Minibinder design against a Plasticicumulans VapC family toxin

The starting design was a 64-residue minibinder whose two helices lay against a largely helical face of the target, a type II toxin-antitoxin system VapC family toxin from Plasticicumulans sp. All structures and binding effects described here were computed, and none was measured.

Target sequence: MIVVDAGALAAVLFLEAGYEPTLARIGEAPLCAPTLLPYELTNIRIVKERRQPSLAAALALQFDAFLRLDIDYVTPFQPEVAALARRYAVTAYDAAYLWLALTRSLPLVTIDSRLHTAWQQATAPHPS

Starting design: MTEAEREAKEAIDYLGKMKGNAEKALRFLERALEIDPENEKVKRKYEQDREFYEDTLALLKQYQ

Computed backbone of the complex, before any changes:
């Protein structure tokens, strides 16, 4: 099982340029995500539709396929999300994914460099 | 090329990628069902991907 963020999933779902390495990182793994993920995917779809209205029907089909995915959704514990956001200087949105990956001891798949850096720092072996 | 023609080409190219990916997924799932015909998860995935494929073809047909 892996935790996947919205950017990584959207790249694969909507066939963004260069999505193939991200697809390889996800593989056939079962997916876990915060309850925030569907709202982020909805927004990404709407932004893409505005940029390329001719793709609206195609994006709708891809979004329906997303809604059928068997994702294990978890409600983040906000006090710990806030603490992680402050500690690693990331948004609360990013910290929700970090929180889930740490709490469940799961790999995090992201294409966001700030979230990736926060993940590396949070999983580094002990303070020196 | 007109703006309308560029928009149609964008949609056709994008739907073509969707079609190709769906065909690969369906071939994989058909092989999986040959090995384990009673796998309910694979059956459900096959039905969903087949519906996605057929809907993709229907959209492509609108540009012809």
């Amino acid at each position: 099982m892996i935790v996947v963020d919205a950017g990584a999933l959207a790249a694969v779902l909507f066939l963004e340029a260069g999505y193939e390495p991200t697809l390889a990182r996800i593989g056939e793994a079962p997916l876990c995500a915060p309850t925030l993920l569907p709202y982020e995917l909805t927004n990404i779809r709407i932004v893409k539709e505005r940029r390329q209205p001719s793709l609206a029907a195609a994006l709708a089909l891809q979004f329906d396929a997303f809604l059928r995915l068997d994702i294990d959704y978890v409600t983040p514990f906000q006090p710990e999300v806030a603490a992680l956001a402050r500690r690693y200087a990331v948004t609360a949105y990013d910290a929700a994914y970090l929180w889930l990956a740490l709490t469940r001891s799961l790999p995090l798949v992201t294409i966001d460099s700030r979230l990736h850096t926060a993940w590396q720092q949070a999983t580094a072996p002990h303070p020196s | 090329m007109t703006e309308a023609e560029r928009e149609a080409k964008e949609a056709i190219d994008y739907l073509g990628k969707m079609k190709g990916n769906a065909e690969k997924a369906l071939r994989f799932l058909e092989r999986a069902l040959e090995i384990d015909p009673e796998n309910e998860k694979v059956k459900r995935k096959y039905e969903q991907d087949r519906e996605f494929y057929e809907d993709t073809l229907a959209l492509l047909k609108q540009y012809q």

On the binder's first helix, E7 rested against target S54 and E10 hydrogen-bonded to it. Binder Y14 lay against target L55, A58 and Q62, with hydrogen bonds to Q62 and the backbone of target F14. Binder L15 met target A58, and binder M18 covered target A58, L61 and Q62. On the second helix, Q48 met target R68, F52 covered target L61, Q62 and A65, D55 touched target L61, and L59 touched target A57 and L61.

Each variant was compared with its parent, the best design up to that point. Edited positions are always the binder's.

Variant 1. The edits were E to Q at position 10, K to F at 17, N to T at 21 and F to L at 52. With these included, the binder was predicted to underperform the parent by far. It could not be placed reliably on the target. Leucine offers less surface than the ring that had covered target L61, Q62 and A65, but any of the edits could have been responsible.

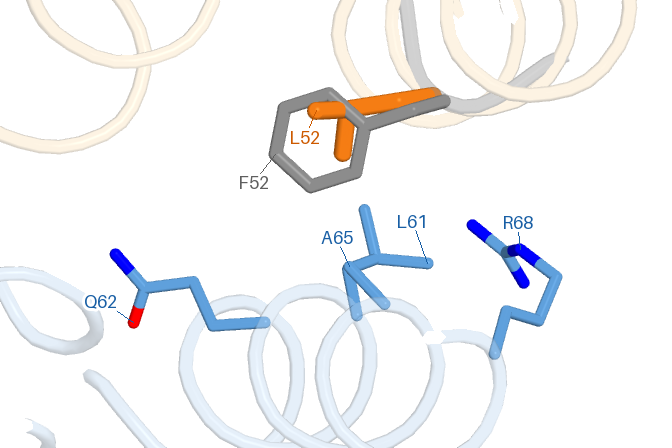
F to L at position 52, overlaid on the parent's pose near target L61, Q62, A65 and R68, with the old side chain gray, the new one orange and target residues blue. Only one of the repeated predictions is pictured each time, with dashes for its possible hydrogen bonds; a bond that most other predictions lack is treated as absent in the text.

Variant 2. Following N to H at position 21, the target was predicted to be bound far worse than by the parent. Asparagine had only grazed target L15 and Y19, whereas histidine pressed against L15 and hydrogen-bonded to Y19. However, the pose shifted and binder L59 lost target L61. The rigid ring may have made its local contacts at the expense of the overall fit.

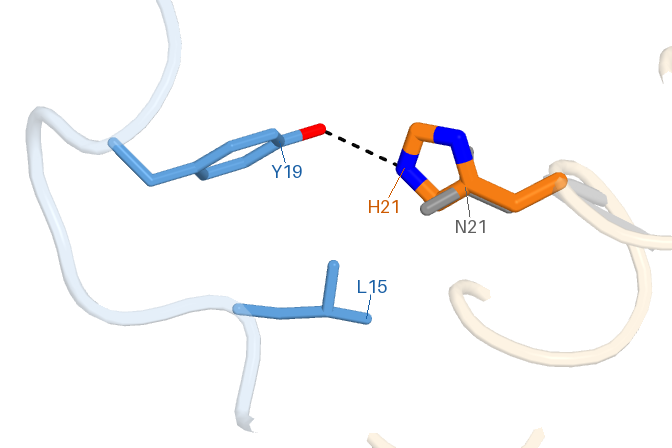
N to H at position 21, with target L15 and Y19.

Variant 3. The edits were I to E at position 35, Q to N at 48, F to Y at 52 and D to G at 55. Of the parent and this variant, the better predicted binder was the variant, which became the new parent. N48 and Y52 kept their predecessors' partners, E35 stayed off the target, and binder K45 gained a salt bridge with target E28. Glycine at 55 removed a charge from beside hydrophobic target L61, which may have helped, though no edit could be credited alone.

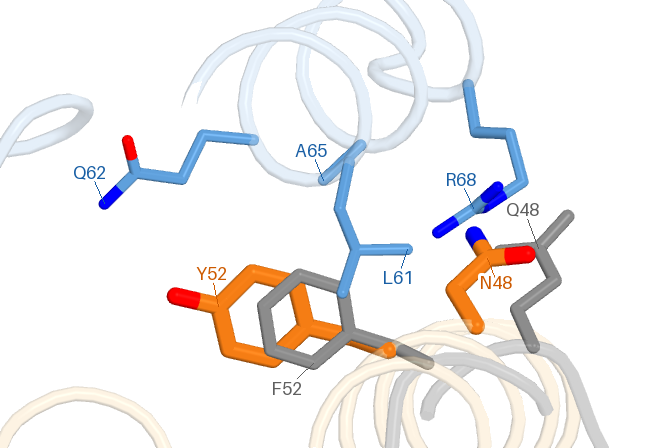
F to Y at position 52 and Q to N at 48, with target L61, Q62, A65 and R68.

Variant 4. Following M to F at position 18, the complex was predicted to be far less stable. No dependable pose emerged. Methionine had fitted against target A58, L61 and Q62, and a broad, rigid ring probably could not follow the contour that its flexible chain did.

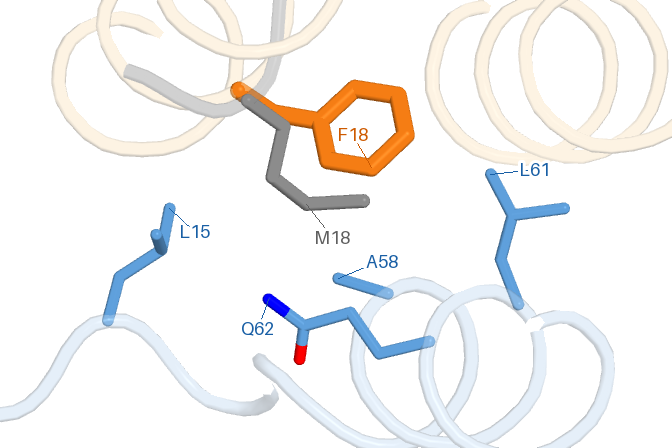
M to F at position 18, overlaid on the parent's pose near target L15, A58, L61 and Q62.

Variant 5. The edits were E to R at position 10, A to G at 11, M to A at 18 and K to V at 45. As long as these were present, the binder was expected to fall far short of the parent. Its placement was uncertain. The edits reversed the charge beside target S54, put helix-weakening glycine at 11, cut back the side chain facing target L61 and removed the salt-bridge partner of target E28. Their effects could not be separated.

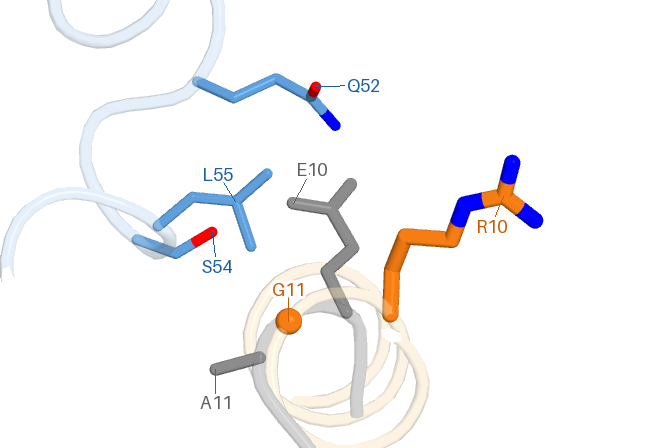
E to R at position 10 and A to G at 11, overlaid on the parent's pose near target Q52, S54 and L55.

Variant 6. Following Y to F at position 14, K to I at 17, F to A at 28 and G to D at 55, predicted binding was far worse than the parent's. Phenylalanine at 14 made broad nonpolar contact but lacked the hydroxyl for bonding to target Q62 and the target F14 backbone. I17 met target L15, D55 returned to target L61, and binder Y52 gained a hydrogen bond to Q62. Binder E10, N21 and K45 lost their polar links to target S54, Y19 and E28, so the added packing apparently did not compensate.

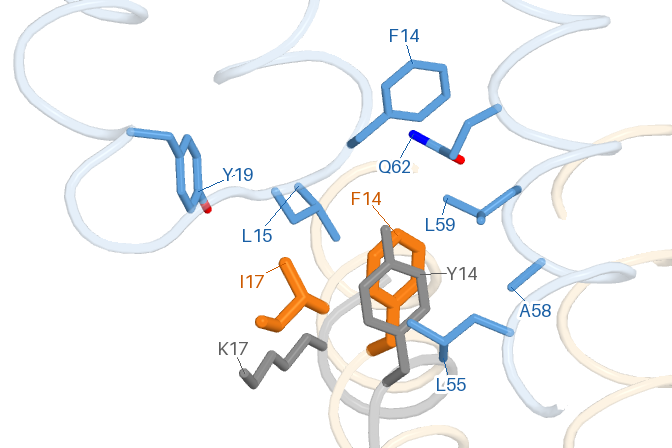
Y to F at position 14 and K to I at 17, with target F14, L15, Y19, L55, A58, L59 and Q62.

Variant 7. The edits were E to G at position 7, A to Y at 25, K to Q at 43 and Y to R at 53. Of the two designs, the parent was by far the better predicted binder. The variant found no settled position. Among the replaced residues, only E7 had steadily touched the target, at S54, although the others could have affected the binder's fold.

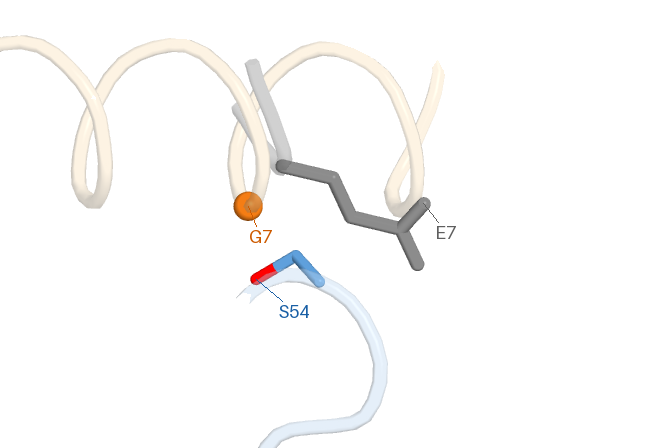
E to G at position 7, overlaid on the parent's pose near target S54.

Variant 8. Following K to E at position 41, the modelled complex was about equally stable, and the parent was kept. Lysine had just brushed target P30, and glutamate made no lasting contact. This position seemed too peripheral for a charge reversal to matter.

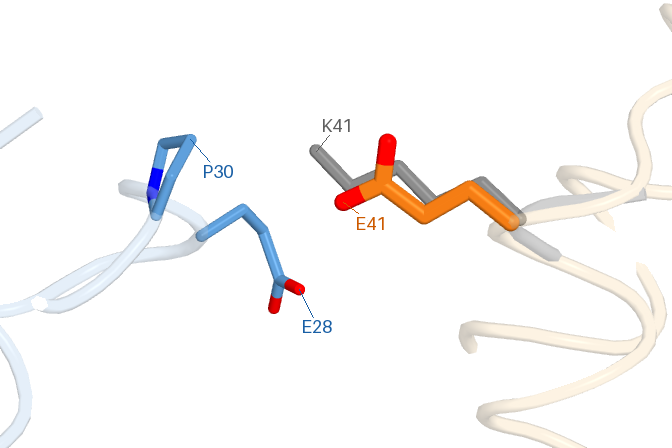
K to E at position 41, with target E28 and P30.

Variant 9. With E to P at position 7 included, the binder was predicted to trail the parent by a wide margin. A backbone hydrogen bond to target S54 replaced glutamate's packing there, and the distant salt bridge between binder K45 and target E28 disappeared. Proline may have distorted the first helix enough to alter how the binder sat.

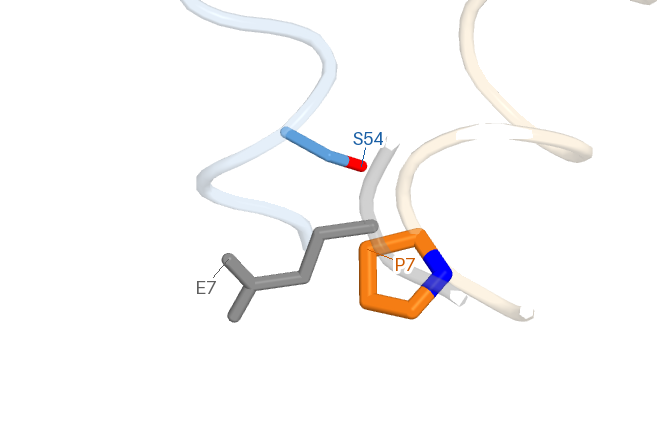
E to P at position 7, with target S54.

Variant 10. Following A to Y at position 25, the target was predicted to be bound better than by the parent, and this variant became the new parent. Alanine had made no steady contact. Tyrosine reached target E28, laying its ring against that residue and hydrogen-bonding to it, which likely extended the interface. The same edit had been present in variant 7, where its companions evidently masked the benefit.

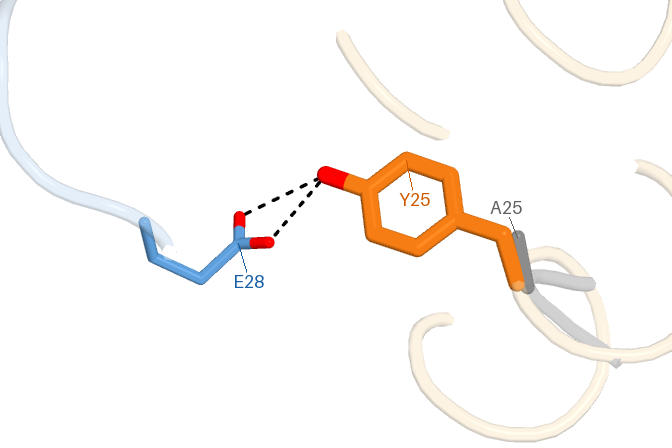
A to Y at position 25, with target E28.

Variant 11. The edits were E to G at position 7, Y to K at 14, E to A at 35 and E to D at 51. Between parent and variant, the prediction heavily favored the parent. The variant could not be docked with confidence. Lysine at 14 would bring a charge to nonpolar target L55 and A58, a plausible liability, but the residues touching target S54 and R68 had also changed, at 7 and 51.

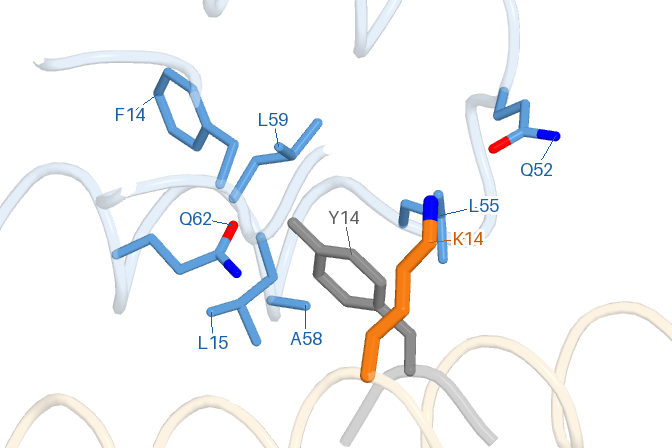
Y to K at position 14, with target F14, L15, Q52, L55, A58, L59 and Q62.

Variant 12. Following G to F at position 55, the computed complex was much less stable. No credible arrangement was found. Glycine had sat in slight contact with target L61, and although phenylalanine suits leucine chemically, there was probably no room for its ring.

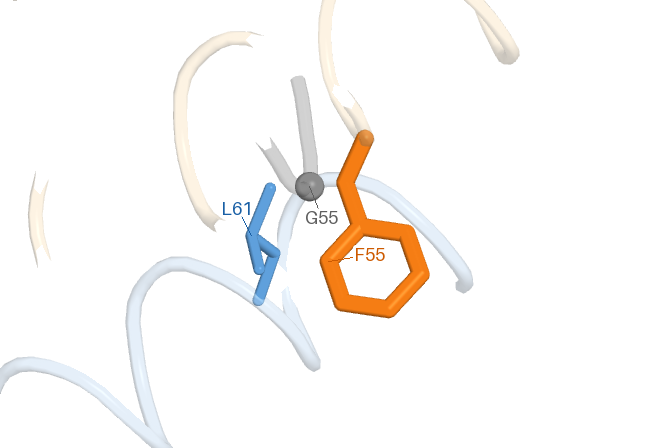
G to F at position 55, overlaid on the parent's pose near target L61.

Variant 13. The edits were L to Y at position 15, M to Q at 18, Y to M at 25 and L to V at 59. Carrying these, the binder was predicted to underperform the parent. It adopted a different pose. Binder Y15 moved to target R51, Q52 and L55, Q18 bonded to the target F14 backbone, M25 lay against target L15, Y19 and L23, and V59 met target Q52. These contacts apparently did not make up for the ones surrendered at target A57, A58, L61, Q62 and E28.

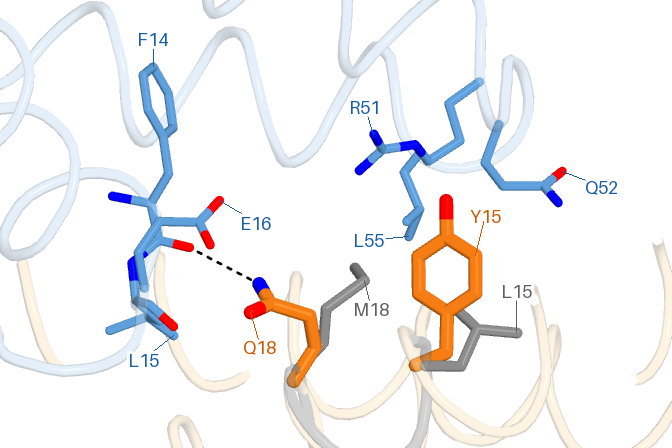
M to Q at position 18 and L to Y at 15, with the parent overlaid on the new pose near target F14, L15, E16, R51, Q52 and L55.

Variant 14. Following N to Q at position 21, the target was predicted to be bound about as well as by the parent, which was retained. Asparagine had hydrogen-bonded to target Y19 in this parent, while glutamine only skimmed target L15 and Y19. That bond seemed dispensable, and a flexible amide was tolerated where histidine, in an earlier background, had not been.

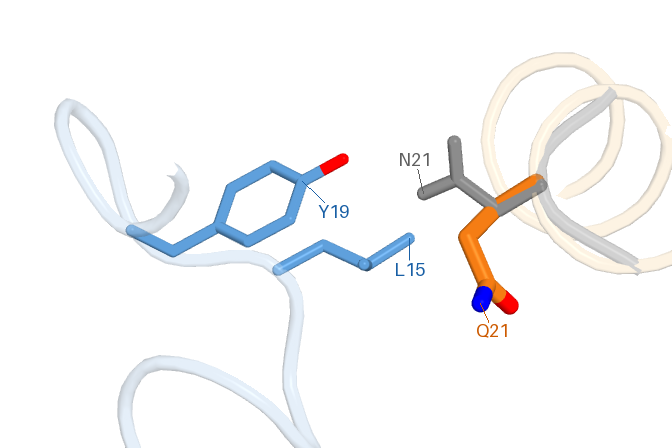
N to Q at position 21, with target L15 and Y19.

Variant 15. The edit was L to G at position 59. Of the two designs, the parent was the far stronger predicted binder. The variant had no well-defined pose. Glycine removed the nonpolar contact with target A57 and may also have loosened the end of the second helix.

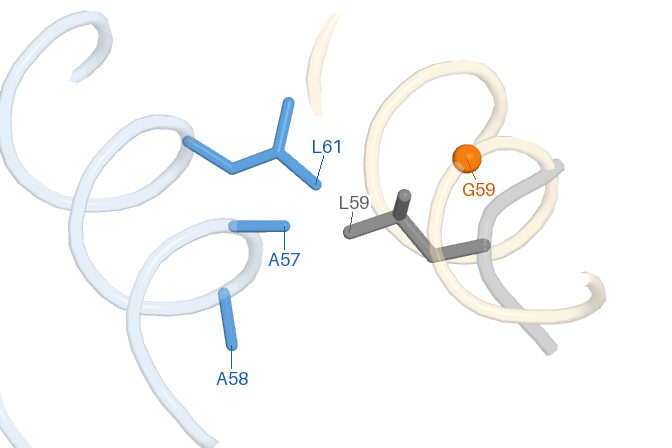
L to G at position 59, overlaid on the parent's pose near target A57, A58 and L61.

Variant 16. Following E to Y at position 10, A to V at 11, Y to W at 14 and K to P at 17, the complex was expected to be far less stable. Its geometry remained unresolved. E10 had bonded to target Q52 and S54, and Y14 to target F14 and Q62. Crowding from larger side chains here and a helix-breaking proline were both plausible causes.

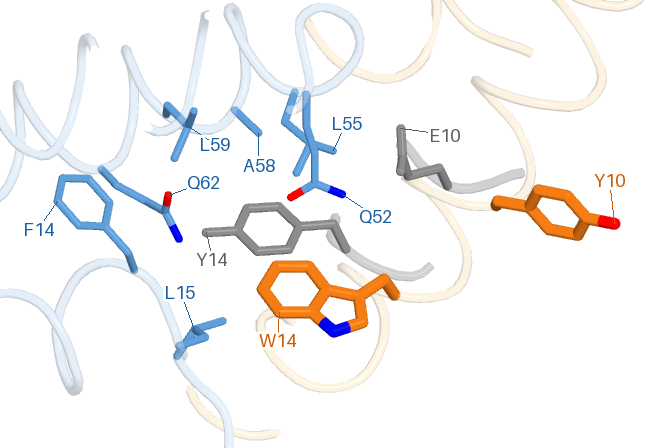
Y to W at position 14 and E to Y at 10, overlaid on the parent's pose near target F14, L15, Q52, L55, A58, L59 and Q62.

Variant 17. The edits were E to N at position 10, Y to M at 14, E to D at 51 and Y to L at 52. With these in place, the binder was predicted to be weaker than the parent. N10 lost the hydrogen bonds to target Q52 and S54, M14 kept nonpolar contact without tyrosine's hydrogen bonds, and L52 no longer reached target A65. A new salt bridge from D51 to target R68 and a backbone bond from binder E7 to target S54 apparently fell short of offsetting this.

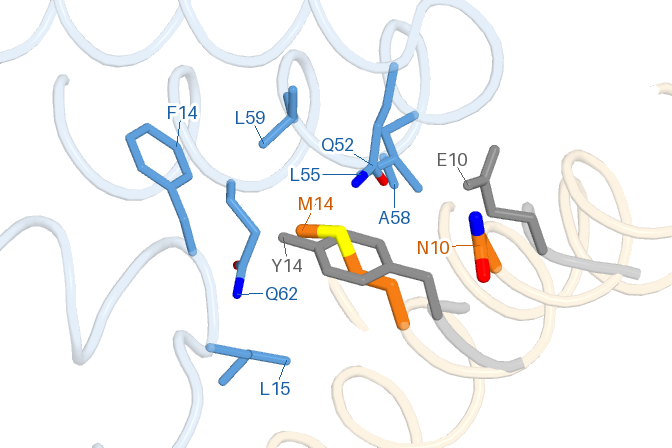
Y to M at position 14 and E to N at 10, with target F14, L15, Q52, L55, A58, L59 and Q62.

Variant 18. Following Y to F at position 52, predicted binding was about the same as the parent's, and the parent stayed. Both rings covered target L61, Q62 and A65. The hydroxyl therefore seemed to add little, suggesting that the gain in variant 3 came from its other edits.

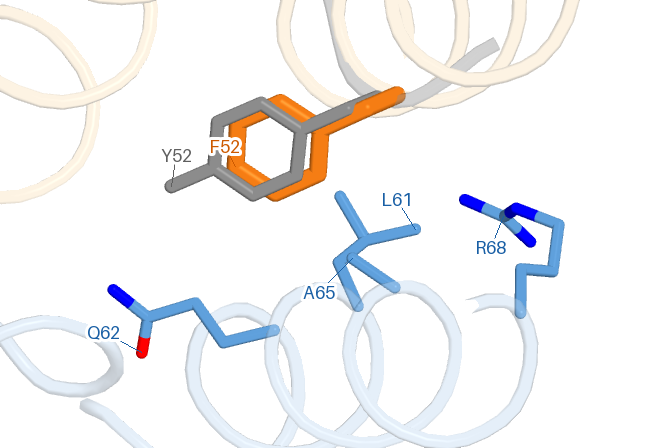
Y to F at position 52, with target L61, Q62, A65 and R68.

The best design overall was variant 10, which had a confidently modelled interface and was predicted to bind far better than the start. It carried A to Y at position 25, I to E at 35, Q to N at 48, F to Y at 52 and D to G at 55.

Final design: MTEAEREAKEAIDYLGKMKGNAEKYLRFLERALEEDPENEKVKRKYENDREYYEGTLALLKQYQ

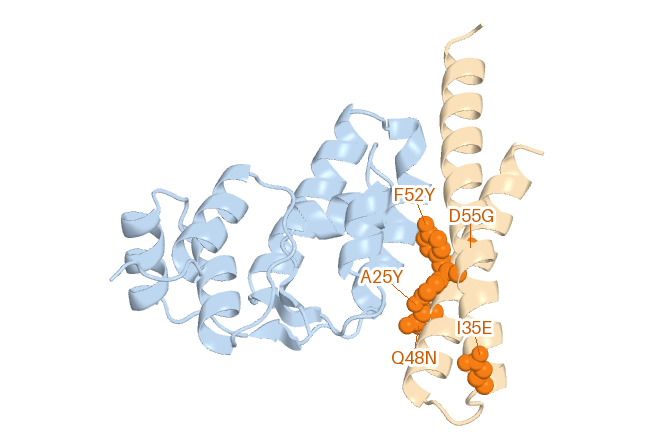
The final complex, with the target pale blue, the binder pale orange and side chains that differ from the start shown as orange spheres.

The predictions favored close-fitting, largely nonpolar cover for the target helix running from S54 to A65: flexible methionine at binder position 18, leucine at 59, and either aromatic ring, tyrosine or phenylalanine, at 52. They also favored tyrosine at 14, which combined packing with hydrogen bonds, glutamate at 10 facing target Q52 and S54, and leucine at 15, although these were only changed alongside other edits. At target E28 they favored tyrosine at binder position 25, with K45 supplying a salt bridge and F28 lying alongside. Binder N48 and E51 met target R68. Position 21 accepted either amide, and position 41 either charge.

The predictions disfavored phenylalanine at 18 or 55, histidine at 21, proline at 7 and glycine at 59. A new local contact was no help when the rest of the interface was disturbed, and the designs that fared best kept the central packing while adding contact at target E28.